# Side-chain changes in a minibinder against an Acetobacter orientalis protein

Target sequence: MARKISKPNKQISVSAIVLGLLLTACTQAQQPVGAEQGAIHIPVQHAEPIHTQQAAYHCTGSASLLAHIGPETTQVRYINAGAISLAVLPVDGQTQVFSNVIAASGAKYVAGEFVWWTKGSTAFFSSALLNNTGTLTCQETKPDTTHP

Starting binder sequence: SYDDDYYNFVVEYENQDGERKEFPLEIEKSYSDDSYDDAYREARDVYEILRRNPYYSNVRFSPQ

Co-folded model of the target and the binder:
């Protein structure tokens, strides 16, 4: 009787091999959750267009606020996708995602204690917790693309 | 500038591009007997903010 077909019980040895392979596959399935280092993935509505713009700013104002946003040119990425409206910029060396909120003029964005508020080519940066530090005035600059 | 009206400090740092940068701090003198100590503390607070920022390395604080 050629038991090779119906009795893959012999397959005991075959089953053991398959189990070994499955255990290997299970080992792969133990990859750490969050292996996607340095990214956050936010699904948007199907086929929703995503618009991204980047602008550079030079800010002036209190030294402590400048230290938080960085004393150099600040790069801001604006992301719009349907109802999503975000401003992304570093604060204290961490990427911060500022969410758009209702404002009487311009576009106002908030992240924790911080406010990023654009009005044309001018933006304002402030902290709700750093009383009397005032506001940075940030002027949009041309990116350093003139060359080499 | 008119140095008699200001205390001057600098915070030096290396940015993410490996460039050595300076952040000059000019702090107006007050009439308090603690005028310099208050200015020094203010400048040192700025230094600590930059020093805690992982974008910068080799952060150094100097009175001028």
């Amino acid at each position: 009787m050629a038991r090779k077909i119906s009795k893959p019980n012999k397959q005991i040895s075959v089953s053991a091999i398959v189990l070994g392979l499955l255990l290997t596959a299970c080992t792969q399935a133990q990859q750490p959750v969050g292996a996607e280092q340095g990214a956050i993935h936010i699904p948007v509505q199907h086929a929703e267009p995503i618009h991204t713009q980047q602008a550079a700013y030079h800010c002036t104002g209190s030294a402590s606020l400048l230290a938080h946003i960085g004393p150099e040119t600040t790069q801001v990425r604006y992301i719009n996708a349907g109802a999503i409206s975000l401003a992304v910029l570093p604060v204290d060396g961490q990427t911060q995602v500022f969410s758009n909120v209702i404002a009487a003029s311009g576009a106002k964005y908030v992240a924790g204690e911080f406010v990023w508020w654009t009005k044309g080519s001018t933006a304002f940066f402030s902290s709700a917790l750093l009383n009397n530090t005032g506001t940075l005035t940030c002027q949009e600059t041309k990116p350093d693309t003139t060359h080499p | 500038s008119y140095d008699d009206d200001y205390y001057n400090f600098v915070v030096e740092y290396e940015n993410q591009d490996g460039e050595r940068k300076e952040f000059p701090l000019e702090i107006e003198k007050s009439y308090s007997d603690d005028s310099y100590d208050d200015a020094y503390r203010e400048a040192r607070d700025v230094y600590e903010i930059l020093r805690r920022n992982p974008y910068y390395s080799n952060v150094r604080f100097s009175p001028q």

The target is a C-type lysozyme inhibitor domain-containing protein from Acetobacter orientalis. Its site comprises a helix from Ala63 to His68, a loop carrying Pro71 and Glu72, and a second loop around Asp92 and Gly93. The 64-residue binder meets it with two strands, a helix and the loop after that helix.

All structures and binding outcomes here are computed, not measured. Each mutant is made from and compared with the incumbent, the best design so far.

## K21E

Binder Lys21, on the second strand, packs against target Glu72. The predicted annotation for K21E is affinity-reducing. The mutant has no reliable placement, plausibly because the two glutamates repel. The starting design remains the incumbent.

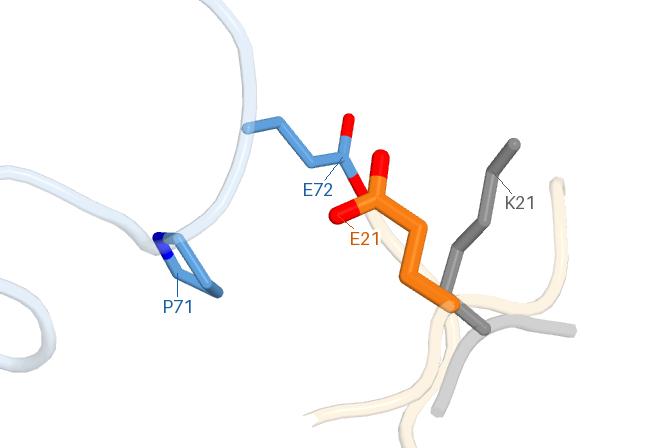
K21E laid onto the incumbent's pose by target Pro71 and Glu72, with the old side chain gray, the new one orange and target residues blue. These views use one predicted model apiece and draw its polar contacts as dashes; the text follows the consensus of the predictions, so the two can differ.

## N15R

Binder Asn15, on the first strand, hydrogen-bonds to target Glu72. In the binding prediction, N15R neither helps nor hurts. Arginine forms a salt bridge with that glutamate, apparently an even trade for the hydrogen bond, and the change is not kept.

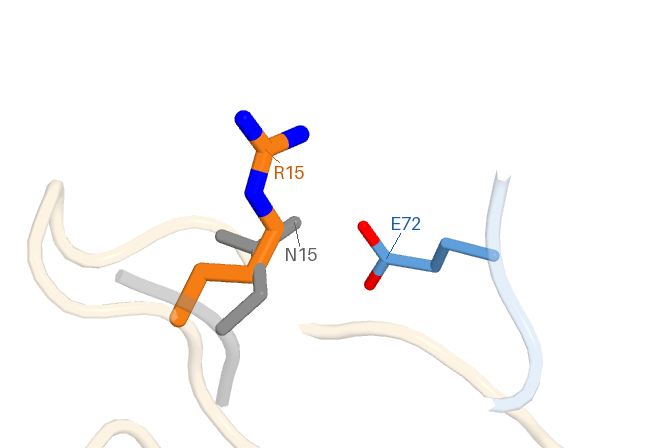
N15R with target Glu72.

## N53L

Binder Asn53, in the loop after the helix, rests on target Asp92 and hydrogen-bonds to the backbone of target Gly93. Mutant N53L is classified as strongly reducing predicted affinity. No dependable pose emerges. Leucine's side chain cannot hydrogen-bond and may suit neither this polar patch nor the loop's shape.

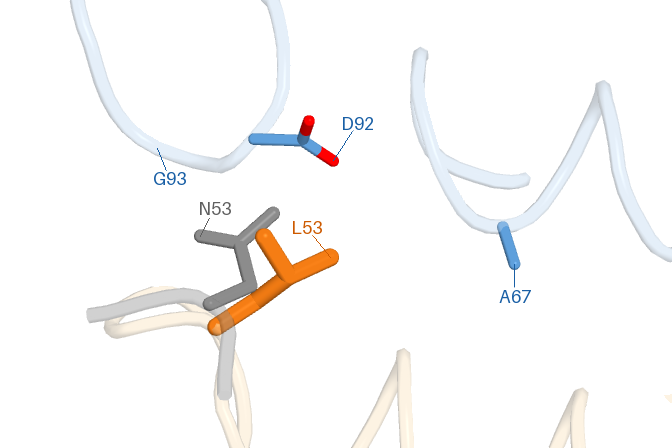
N53L with target Ala67, Asp92 and Gly93.

## S32D, I49Q and Y55G

Binder loop residue Ser32 has no steady contact, helix residue Ile49 lies against target Ser64, Ala67 and His68, and binder Tyr55 covers target Pro90 and Gly93. The computed annotation for the three changes is strongly affinity-reducing. The binding mode becomes uncertain. Lost nonpolar packing at 49 and 55 is a likely cause, although no change is isolated.

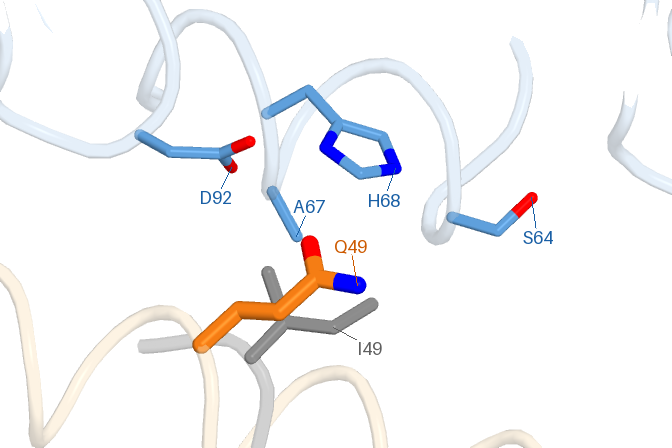
I49Q with target Ser64, Ala67, His68 and Asp92.

## L50Y

Leu50, on the binder helix, touches target Ala67. On evaluation, L50Y hurts predicted binding. The mutant cannot be placed with confidence, perhaps because tyrosine is too bulky for the space between the helices.

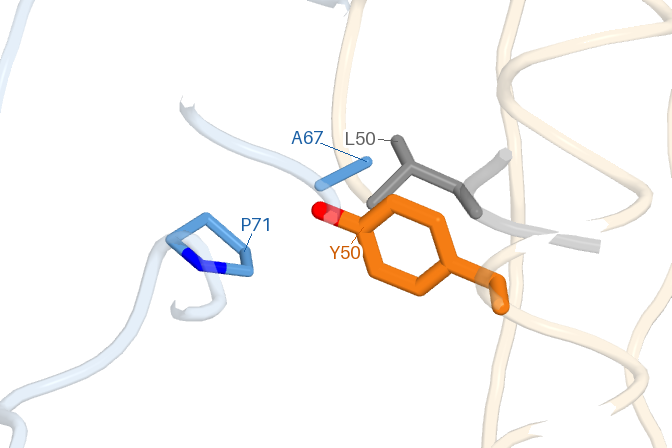
L50Y with target Ala67 and Pro71.

## N15D

N15D replaces the binder amide that hydrogen-bonds to target Glu72 with a carboxylate. The mutant's predicted classification is affinity-reducing, and its pose is unresolved. Since the larger arginine is tolerated here, charge repulsion is a likelier cause than size.

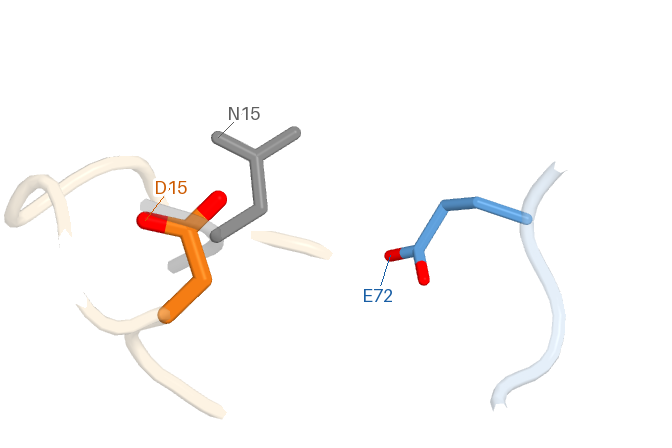
N15D with target Glu72.

## F23I

Binder Phe23, on the second strand, spans target Ala63, Leu66, Ala67 and Pro71. The modelled annotation for F23I is affinity-reducing. No clear pose results, and the shorter, branched isoleucine probably cannot bridge the target's helix and loop as the ring does.

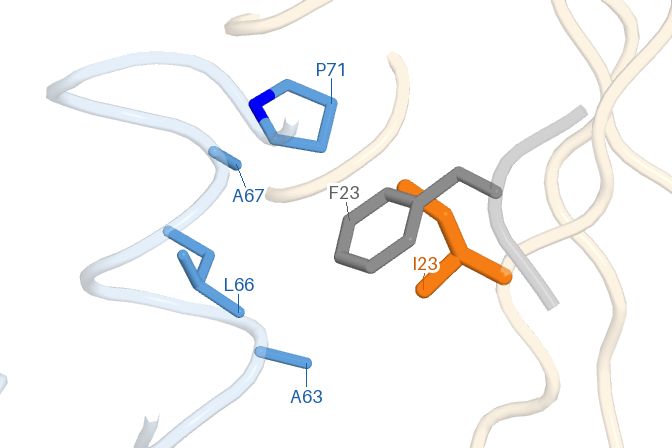
F23I with target Ala63, Leu66, Ala67 and Pro71.

## Y13R

Binder Tyr13, on the first strand, lies against target Pro71 and Glu72 and hydrogen-bonds to the latter. Y13R is predicted to hurt binding greatly. The complex is poorly defined, suggesting that a complementary charge cannot replace a ring seated on proline.

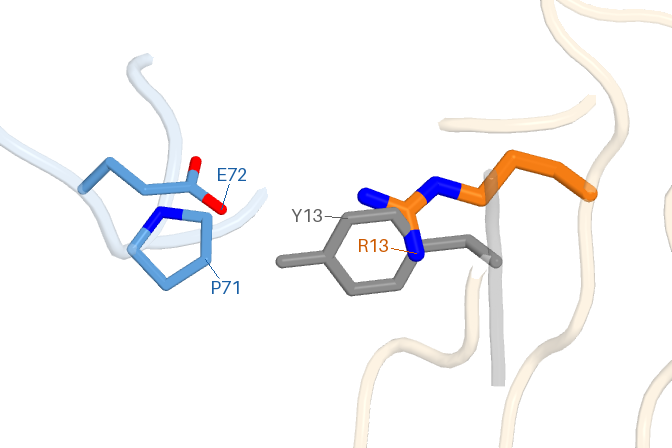
Y13R with target Pro71 and Glu72.

## L25W

Binder Leu25, on the second strand, only grazes target Ala63. Mutant L25W is classified as enhancing predicted affinity and becomes the incumbent. Tryptophan packs against that alanine, whose small side chain probably leaves room for a broad ring. Binder Pro24 and Tyr56 gain contact with target Pro71, and binder Glu42 with target Ala63. Binder Lys21 stops packing against target Glu72, though the two share a salt bridge.

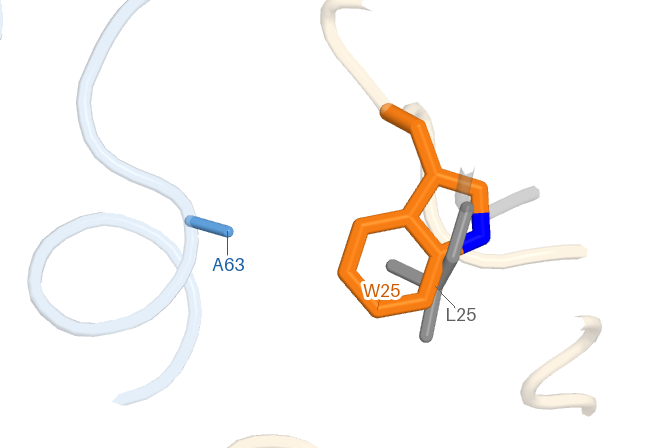
L25W with target Ala63.

## Y31D

Binder Tyr31 sits in a loop without steady target contact. The predicted annotation for Y31D is affinity-reducing. Aspartate makes no steady contact either, but the binder loses its Lys21 salt bridge, the Phe23 contact with target Ala67 and the Pro24 contact with target Pro71. The effect appears indirect.

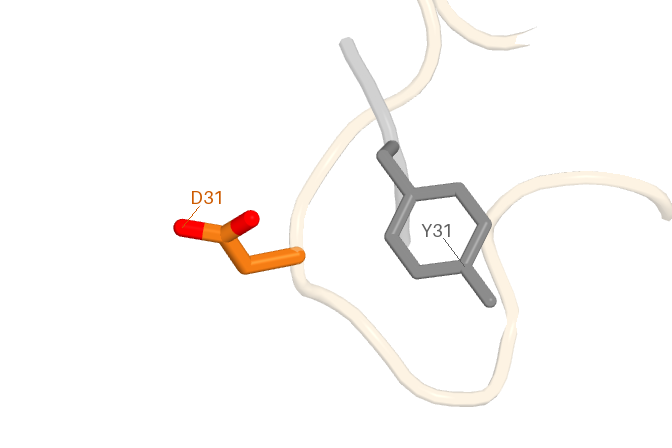
Y31D, with the old binder laid onto the new pose and no target residue near enough to draw.

## E26P

Binder Glu26, on the second strand, has no lasting target contact. On evaluation, E26P neither helps nor hurts predicted binding. Proline brushes target Gly61 and the pose shifts, apparently to no net benefit, so Glu26 stays.

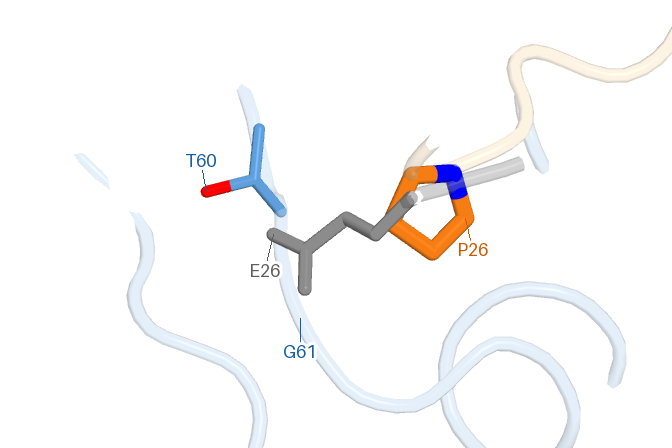
E26P with target Thr60 and Gly61.

## N15L, F23Y and I49Q

In the incumbent, Asn15 grazes target Glu72, binder Phe23 spans the target helix and Pro71, and binder Ile49 meets target Ala67 and His68. The triple mutant's computed classification is strongly affinity-reducing. It has no trustworthy pose. Polar groups at two nonpolar contacts may be responsible, but the changes cannot be separated.

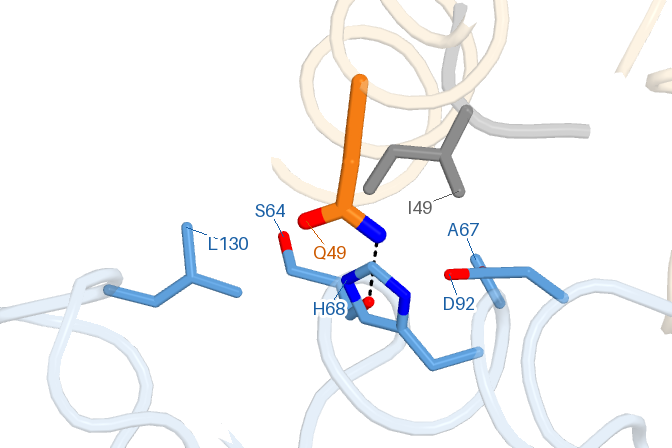
I49Q with target Ser64, Ala67, His68, Asp92 and Leu130.

## K21H, N53H and Y55L

Binder Lys21 forms a salt bridge with target Glu72, while binder Asn53 and Tyr55 rest on target Asp92 and Gly93, respectively. The modelled annotation for this set is strongly affinity-reducing. Placement is uncertain. Mostly neutral histidine could weaken the charge pairing at 21 or crowd the loop at 53, though neither is tested alone.

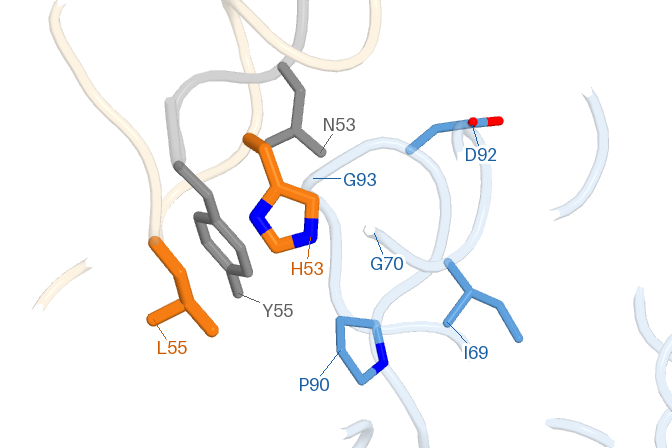
N53H and Y55L with target Ile69, Gly70, Pro90, Asp92 and Gly93.

## Y56T

Binder loop residue Tyr56 lies against target Pro71 and Glu72. Y56T is expected to hurt binding severely. No reliable pose is found, and threonine is probably too short to cover the proline.

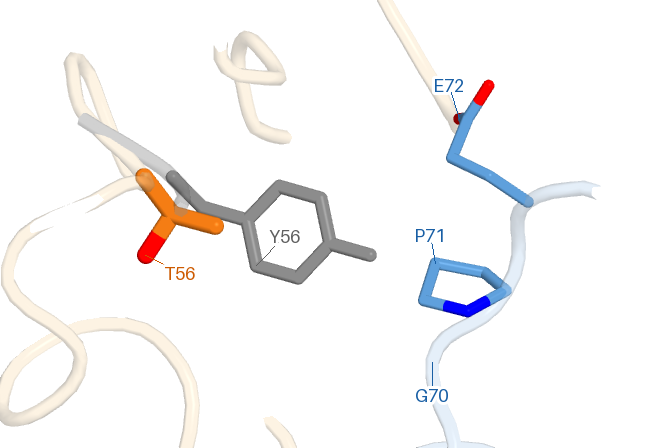
Y56T laid onto the incumbent's pose by target Gly70, Pro71 and Glu72.

## E26S, Y31D and Y55L

Binder Glu26 and Tyr31 lack steady contacts, and binder Tyr55 rests on target Gly93. This mutant's predicted classification is affinity-enhancing, and all three changes join L25W in the incumbent. Leu55 keeps the contact with target Gly93, and binder Val46 gains one with target Ser64. The contacts lost with Y31D alone are lost again, so they do not by themselves explain that earlier result. E26S, Y55L or the combination presumably supplies the gain.

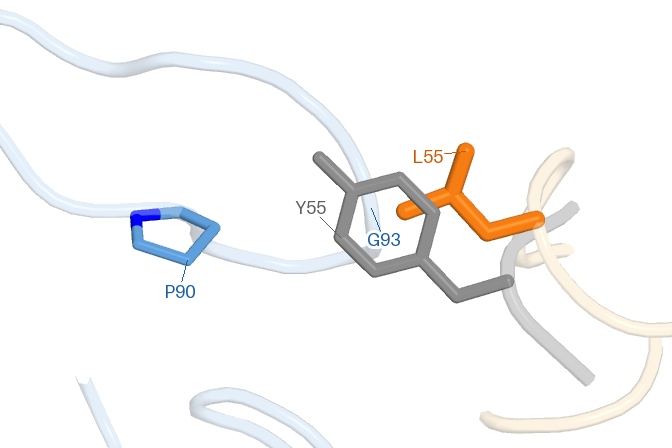
Y55L with target Pro90 and Gly93.

## N53G

Binder Asn53 still lies against target Asp92. The computed annotation for N53G is strongly affinity-reducing, with no well-defined pose. Glycine removes the side chain and adds flexibility. Together with the leucine result, this suggests that asparagine helps shape the loop.

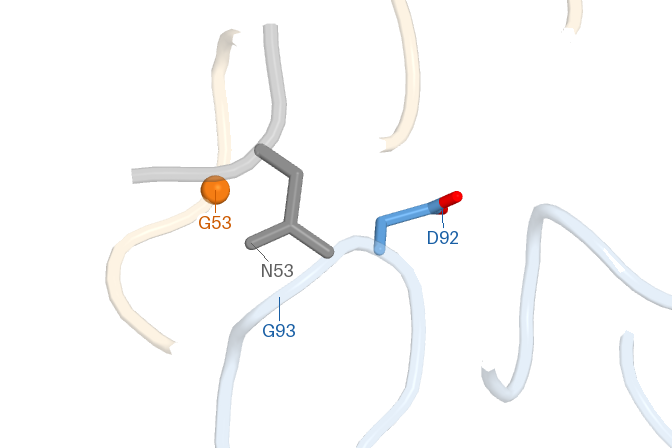
N53G with target Asp92 and Gly93.

## D5Y

Binder Asp5, on the first strand, makes no steady target contact. On evaluation, D5Y helps predicted binding and enters the incumbent. Tyrosine also stays off the target. Binder Glu19 now sits near the like-charged target Glu72, and binder Asn53 loses its packing against target Asp92. These contacts do not explain the gain.

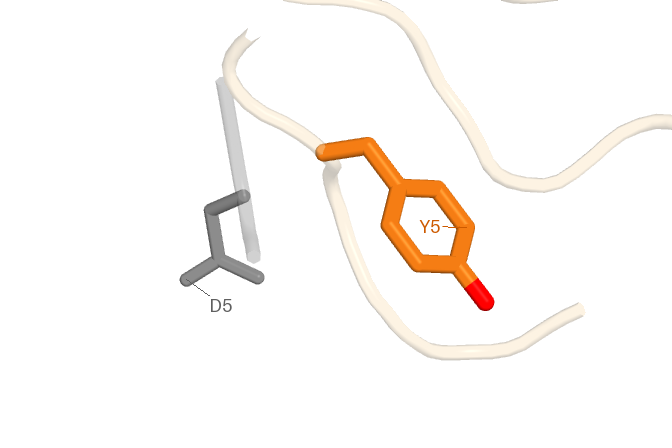
D5Y, with no target residue near enough to draw.

## P54N

Binder loop residue Pro54 lightly touches target Asp92, Gly93 and Gln94. Mutant P54N is classified as strongly reducing predicted affinity. Asparagine still brushes the latter two, and binder Glu19 is no longer close to target Glu72. Such small differences hardly account for the loss, which may instead reflect proline's stiffening of the loop.

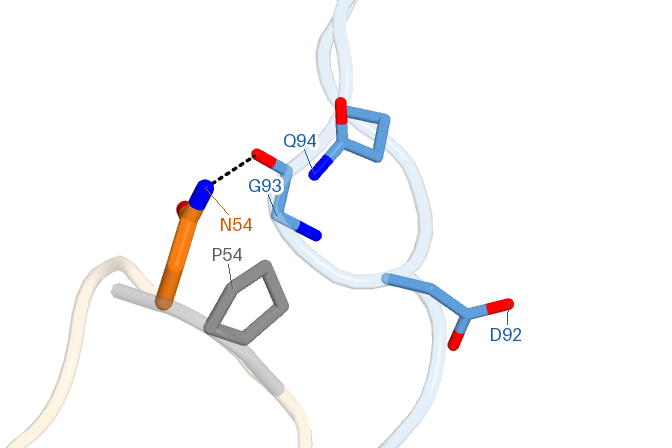
P54N with target Asp92, Gly93 and Gln94.

## K21E, F23A and Y56F

Binder Lys21 meets target Glu72, binder Phe23 covers target Ala63, Leu66 and Pro71, and binder Tyr56 touches the same proline. The predicted annotation for these changes is strongly affinity-reducing. The pose is indeterminate. Repulsion at 21 and a missing ring at 23 would fit the earlier single mutants, while the share of Y56F is unknown.

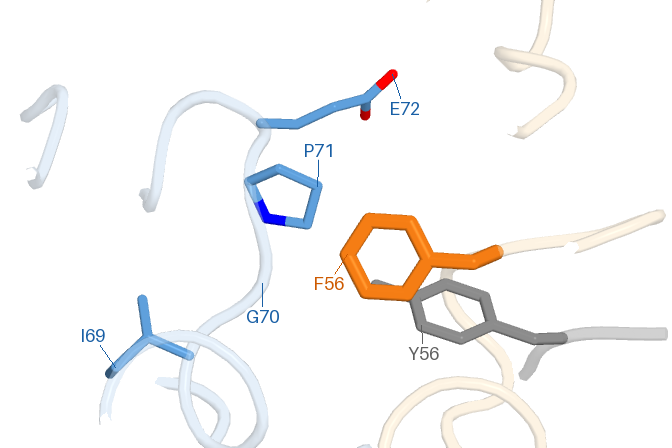
Y56F with target Ile69, Gly70, Pro71 and Glu72.

## The design with D5Y, L25W, E26S, Y31D and Y55L

Best design: SYDDYYYNFVVEYENQDGERKEFPWSIEKSDSDDSYDDAYREARDVYEILRRNPLYSNVRFSPQ

This design is predicted to bind far better than the start, and its interface is modelled with confidence.

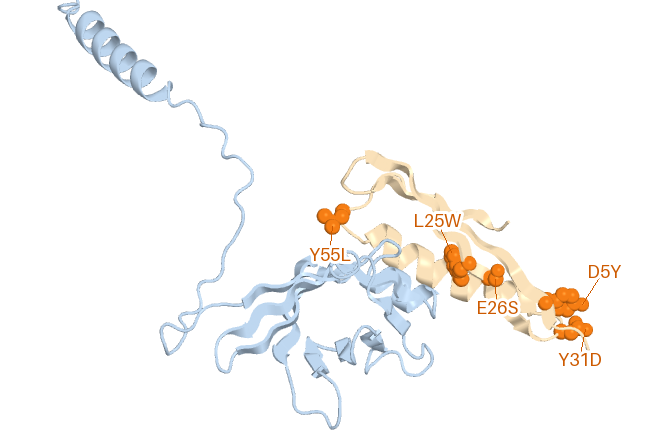
The final complex, with the target pale blue, the binder pale orange and side chains that differ from the start as orange spheres.

## What the predictions favor

The predictions favor nonpolar cover over the target helix and Pro71. The binder supplies it with aromatic rings at 13, 23, 25 and 56 and with aliphatic Val46, Ile49 and Leu50. Replacing the ring at 13, 23 or 56 with a nonaromatic side chain is disfavored, as is tyrosine at 50.

Around target Glu72, they favor hydrogen-bond donors and positive charge on the binder: Tyr13, asparagine or arginine at 15, and Lys21. Acids at 15 and 21 are best avoided, although binder Glu19 is tolerated nearby.

Facing target Asp92 and Gly93, they favor keeping binder Asn53 and Pro54, probably for loop shape, while leucine suffices at 55. Even where their contacts are light, replacing either of those two residues carries a large predicted cost.